# Mutating an antibody Fv against an anti-sigma factor antagonist

The target was a bacterial anti-sigma factor antagonist.

Target sequence: MQLDIKNENGTSVAYISGEIDHHNAADLRSQLDRYIISSRPSQLVIDLEGITFMDSSGIGLIMGRSKLMKTCGGRLSVHSPQPYIRRVLKLSGIERIVSIT

Starting design: VH: EVQLLESGGGLVQPGGSLRLSCAASGFTLGSDWISWVRQAPGKGLEWVSSINGRRGLTYYADSVKGRFTISRDNSKNTLYLQMNSLRAEDTAVYYCARMAKGISKDDGNTYVWGQGTTVTVSS VL: QAVLTQPASLSASPGASASLTCTLRSGFNVDIFQIYWYQQKPGSPPQYLLRYNSDPYKQQGSGVPSRFSGSKDASANAGILLISGLQSEDEADYYCMIFQDDPWVFGGGTKLTVL

All structures and binding effects described here were inferred by computation, not observed in experiments.

Variant 1. Light-chain I32L+F99W, numbered sequentially along the chain like all residues here, was predicted to be inconsequential for binding and was not kept. In CDR-L1, L32 preserved the backbone hydrogen bond with target S56 and the packing against target S56, V88 and S92. In CDR-L3, W99 lay against target H22 as phenylalanine had. Both sites apparently tolerated a similar hydrophobic side chain.

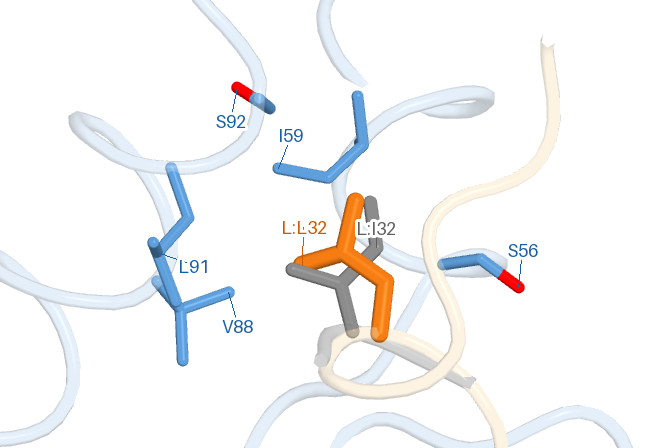
Light-chain I32L is shown with the old side chain in gray, the new one in orange, and target S56, I59, V88, L91 and S92 in blue. Dashes in these pictures mark polar contacts in a single prediction; some don't hold up in repeat predictions, and the text doesn't count them.

Variant 2. Modeling suggested that, upon light-chain N53F+Y57R in CDR-L2, the binder gained affinity, making this the best design so far. Position 53 gave up a hydrogen bond to target Y84 and laid its new ring against target F53 and D55. Position 57 stayed against target F53 but traded contacts with target T52 and Y84 for a salt bridge with target E19. Aromatic packing and charge pairing could each have helped, as could a shift in pose that brought heavy-chain L57 to target S30 and heavy-chain Y59 to target R29.

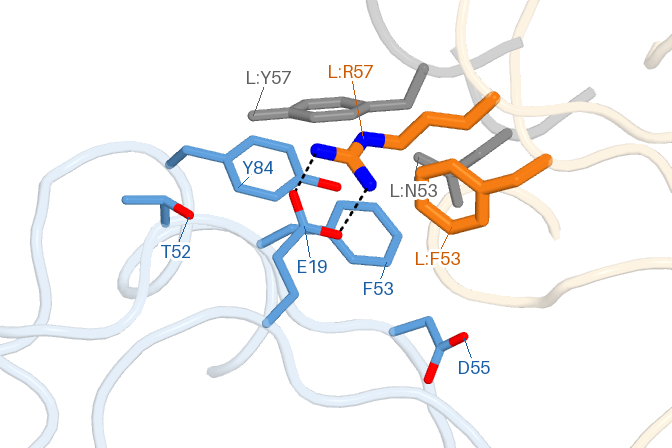
Light-chain N53F+Y57R is shown with target E19, T52, F53, D55 and Y84.

Variant 3. With heavy-chain L57F + light-chain Q34R, recognition of the target was predicted to deteriorate sharply. The leucine had touched target S30, and the glutamine had hydrogen-bonded to target D55. Arginine might seem a natural partner for that aspartate, but the variant could not be placed reliably on the target, so contacts could not explain the loss.

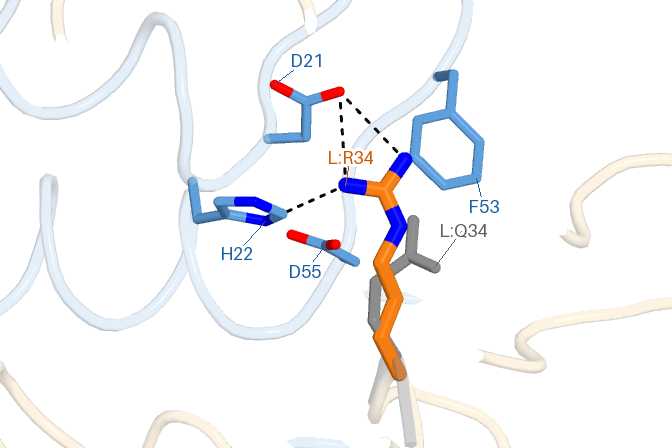
Light-chain Q34R is shown with target D21, H22, F53 and D55.

Variant 4. If light-chain R57F+Q100D were made, the model indicated, binding would probably be untouched, so neither was kept. F57 exchanged the salt bridge with target E19 for packing on target Y84, while D100 lost the glutamine's contacts with target S56 and I59. The binder shifted, and new contacts, including a salt bridge from heavy-chain R55 to target D27, may have compensated.

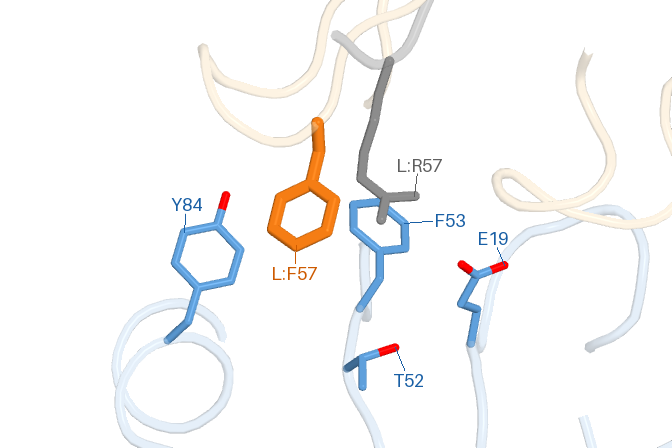
Light-chain R57F is shown with target E19, T52, F53 and Y84.

Variant 5. Light-chain F33H+D101T, when modeled in the best design so far, seemed highly unfavorable to binding. H33 stayed against target S56 and added a hydrogen bond to it. T101 still touched target G60 but, being neutral, lost the salt bridge with target R29. Either the missing charge or the more polar ring could have been responsible.

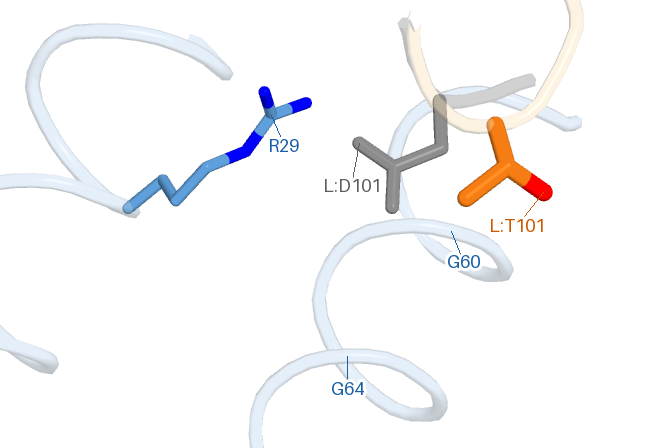
Light-chain D101T is shown with target R29, G60 and G64.

Variant 6. Modeling suggested that, upon light-chain F33Y+R57F, the binder retained about the same affinity, and the pair was not adopted. Y33 covered target S56 as phenylalanine had. F57 again lost the bridge to target E19 and rested on target F53 and Y84 in a shifted pose, suggesting that aromatic packing could stand in for the charge pair.

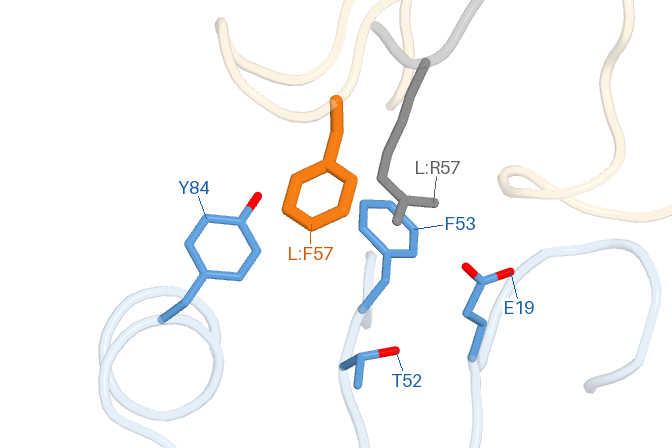
Light-chain R57F is drawn beside target E19, T52, F53 and Y84.

Variant 7. With light-chain N29M+R51L, recognition was expected to continue essentially unaltered, and neither mutation was kept. Although more hydrophobic, M29 only grazed target L91, against which asparagine had packed. Framework position 51 made no lasting target contact in either form. The pose shifted, trading CDR-H2 contacts for CDR-H3 contacts with no evident net benefit.

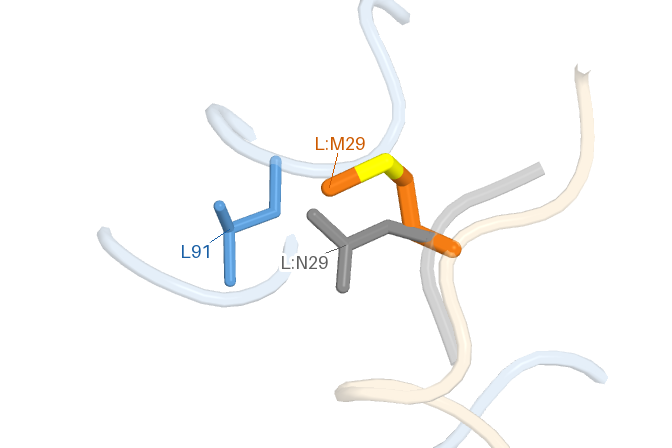
Light-chain N29M is shown with target L91.

Variant 8. If light-chain F33N+Q100M were made, predicted binding would be severely compromised. N33 hydrogen-bonded to target S56 but lost the ring's packing, and M100 let go of target S56 and I59. Heavy-chain D106 also lost its hold on target H23. As in variant 5, a hydrogen bond from position 33 seemed a poor substitute for the phenyl ring, though neither variant isolated that change.

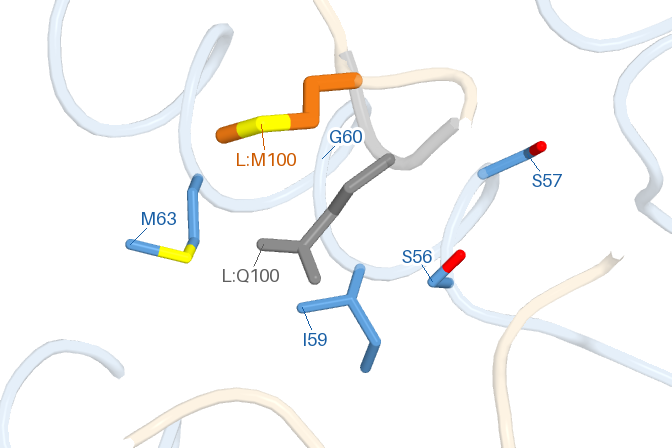
Light-chain Q100M is shown with target S56, S57, I59, G60 and M63.

Variant 9. Heavy-chain R54L + light-chain Y36S seemed, in the model, unfavorable to binding. Position 54 only brushed the target before and after. Y36, however, had both packed against and hydrogen-bonded to target H22, and serine, presumably too short, did neither. The backbone hydrogen bond from heavy-chain M99 to that histidine disappeared too.

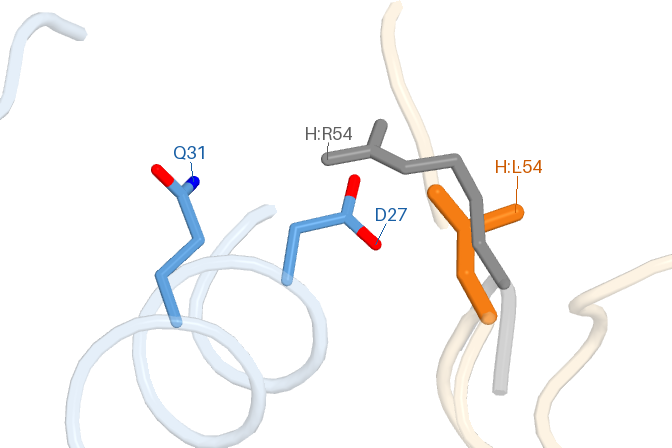
Heavy-chain R54L is shown with target D27 and Q31.

Variant 10. Modeling suggested that, upon heavy-chain L57F + light-chain F33Y, the binder lost affinity. The new residues kept their respective contacts with target S30 and S56, but light-chain I32 stopped packing on target S56 and light-chain D101 lost its salt bridge with target R29. Since F33Y had been tolerated in variant 6, the bulkier heavy-chain residue was the likelier cause.

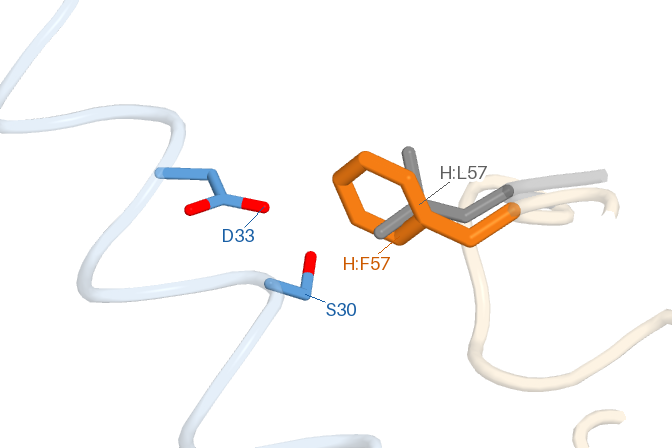
Heavy-chain L57F is shown with target S30 and D33.

Variant 11. With heavy-chain R55D + light-chain N29E, recognition was predicted to deteriorate. R55 had packed against target R34 despite their like charges, whereas D55 hydrogen-bonded to target S30 and formed no salt bridge. E29 stayed on target L91. Any relief from repulsion was apparently outweighed, perhaps by the lost packing or by the loss of heavy-chain M99's bond to target H22.

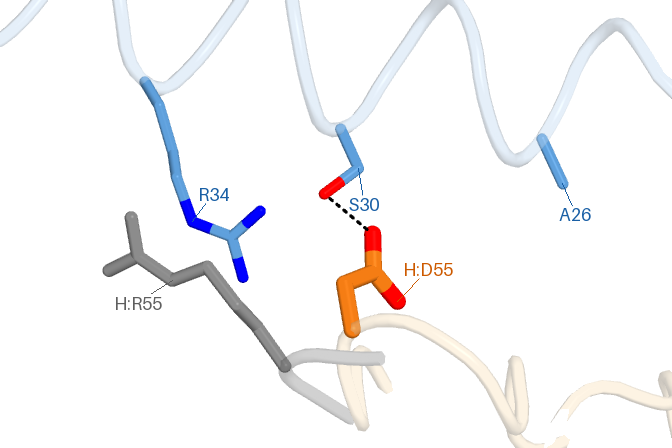
Heavy-chain R55D is shown with target A26, S30 and R34.

Variant 12. If heavy-chain R54S + light-chain F33Y were made, the model indicated, binding would probably be compromised. S54, like the arginine, only skimmed target D27, and Y33 remained on target S56. The cost may have been indirect, since light-chain Y36 lost both contacts with target H22 and light-chain I32 lost its packing on target S56.

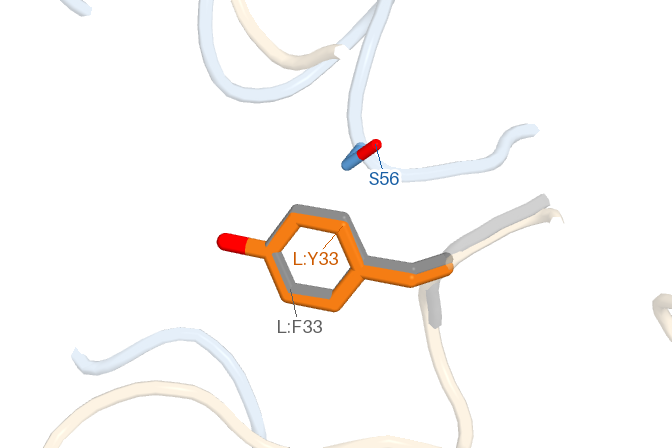
Light-chain F33Y is shown with target S56.

Variant 13. Heavy-chain R55Y+Y59Q in CDR-H2 seemed unfavorable to binding when modeled. Y55 lay against target S30 in place of target R34, and Q59 hardly reached target R29, which tyrosine had held by packing and a hydrogen bond. Once more, a variant that removed the like-charge pairing fared worse, although the lost tyrosine could also explain this.

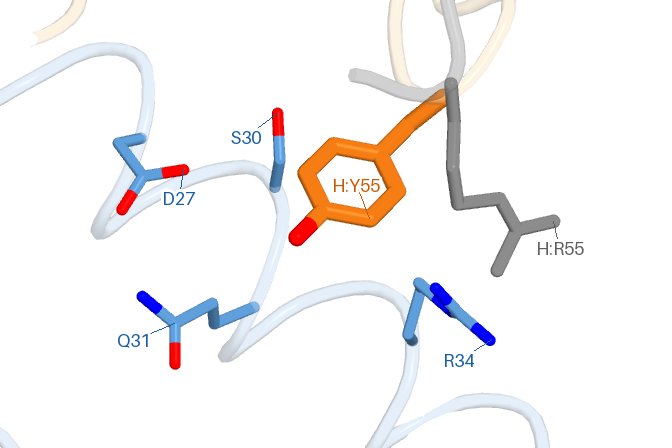
Heavy-chain R55Y is shown with target D27, S30, Q31 and R34.

Variant 14. Modeling suggested that, upon light-chain Q34N+R57Y, the binder lost affinity. The shorter N34 kept the hydrogen bond to target D55 but no longer packed against it. Y57 traded the bridge to target E19 for contact with target Y84, and the pose moved. Phenylalanine had made the same trade without apparent harm, which pointed tentatively to Q34N.

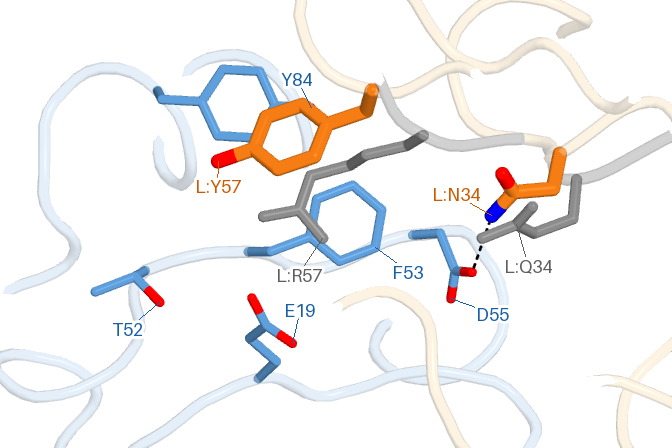
Light-chain Q34N+R57Y is shown with target E19, T52, F53, D55 and Y84.

Variant 15. With heavy-chain D32S+K101T, recognition was predicted to improve, and this became the best design so far. Position 32 in CDR-H1 had no stable target contact before or after, and position 101 in CDR-H3 lost only a glancing touch on target H23. Light-chain I32 and F99 even lost packing on target S56 and S57, respectively. The contacts did not explain the gain.

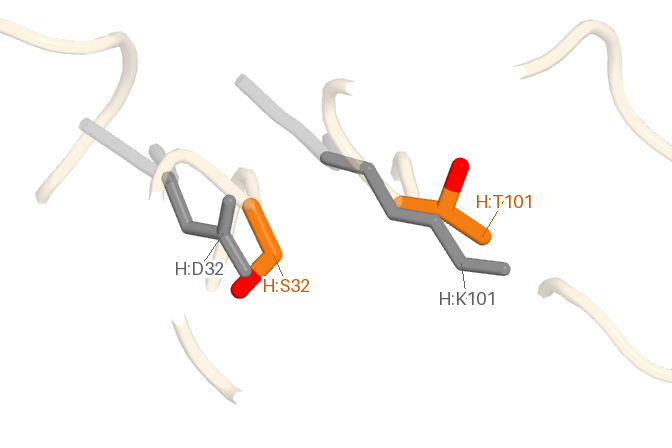
Heavy-chain D32S+K101T is shown, with no target residue near enough to be drawn.

Variant 16. If heavy-chain R54Y + light-chain D101T were made, predicted binding would be badly compromised. In the new best design so far, R54 formed a salt bridge with target D27, which tyrosine replaced with packing alone. T101 drew back from target G60, and heavy-chain W33 and M99 lost contacts with target H22. D101T had now featured in two large losses, though this time it had no bridge to target R29 to break.

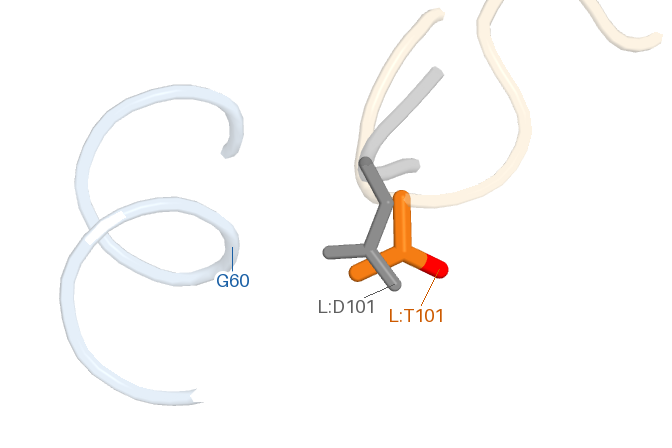
Light-chain D101T is shown with target G60.

Variant 17. Heavy-chain R55P+A100V, when modeled, seemed strongly unfavorable to binding. P55 touched target D33 in place of target R34, and V100 lost alanine's faint contacts with target H22 and H23. Proline restricts the backbone and may have distorted CDR-H2, since heavy-chain N52 left target A26 and heavy-chain R54 lost its bridge to target D27.

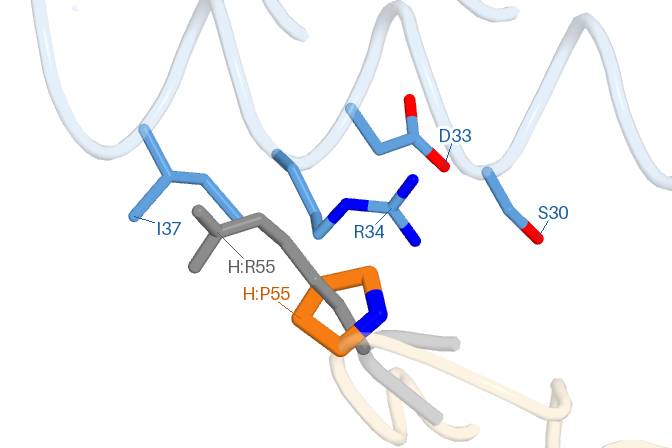
Heavy-chain R55P is shown with target S30, D33, R34 and I37, with the old binder laid onto the new pose.

Variant 18. Modeling suggested that, upon heavy-chain L57Y + light-chain R57F, the binder lost affinity. The leucine had packed on target A26 and R29, whereas tyrosine reached target A26, D27 and S30 and hydrogen-bonded to the last. The light-chain phenylalanine again swapped target E19 for target Y84. The pose shifted, breaking the links from heavy-chain R54 to target D27 and heavy-chain M99 to target H22. With R57F tolerated twice before, the tyrosine's bulk was the likelier cause.

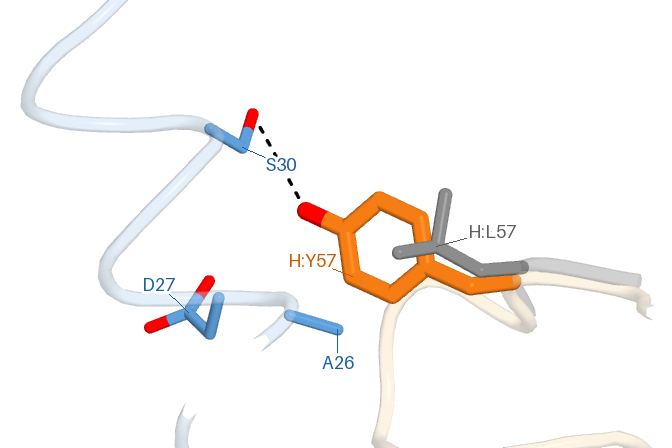
Heavy-chain L57Y is shown with target A26, D27 and S30, with the old binder laid onto the new pose.

The best design overall was variant 15, carrying light-chain N53F+Y57R and heavy-chain D32S+K101T. It was predicted to bind far better than the starting design, with a confidently modeled interface.

Final design: VH: EVQLLESGGGLVQPGGSLRLSCAASGFTLGSSWISWVRQAPGKGLEWVSSINGRRGLTYYADSVKGRFTISRDNSKNTLYLQMNSLRAEDTAVYYCARMATGISKDDGNTYVWGQGTTVTVSS VL: QAVLTQPASLSASPGASASLTCTLRSGFNVDIFQIYWYQQKPGSPPQYLLRYFSDPRKQQGSGVPSRFSGSKDASANAGILLISGLQSEDEADYYCMIFQDDPWVFGGGTKLTVL

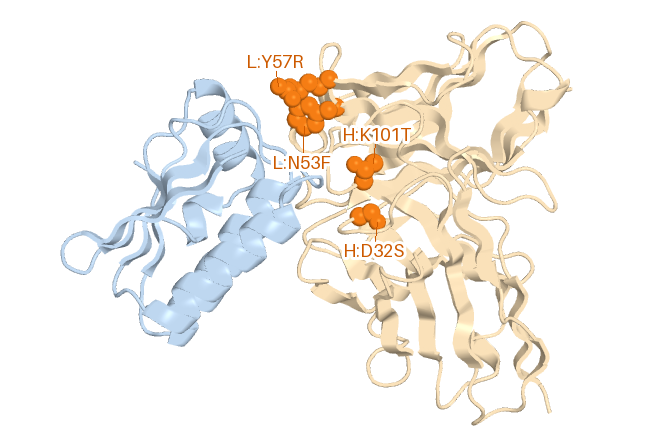
The whole final complex is shown with the target in pale blue, the binder in pale orange, and side chains that differ from the start as orange spheres.

In the light chain, the predictions favored phenylalanine at 53 against target F53, D55 and Y84, together with arginine at 57 for target E19, although phenylalanine there seemed tolerable. Target S56 and the nearby V88 and L91 suited an aliphatic residue at light-chain 32 and a phenyl ring at 33. The best design also kept light-chain Q34 for target D55, Y36 and an aromatic residue at 99 for target H22, D31 for target R87, and D101 beside target G60.

In the heavy chain, the predictions favored arginine at 54 for target D27, arginine at 55 despite the neighboring target R34, leucine at 57 against target A26 and R29, and the small neutral pair S32 and T101. They disfavored variants with aromatics at heavy-chain 57, histidine or asparagine at light-chain 33, replacements for light-chain Q34, or threonine at light-chain 101. Because mutations came in pairs, these individual assignments remained inferences. The most consistent warning concerned target H22: every variant seen to lose a hydrogen bond to it was predicted to bind more weakly.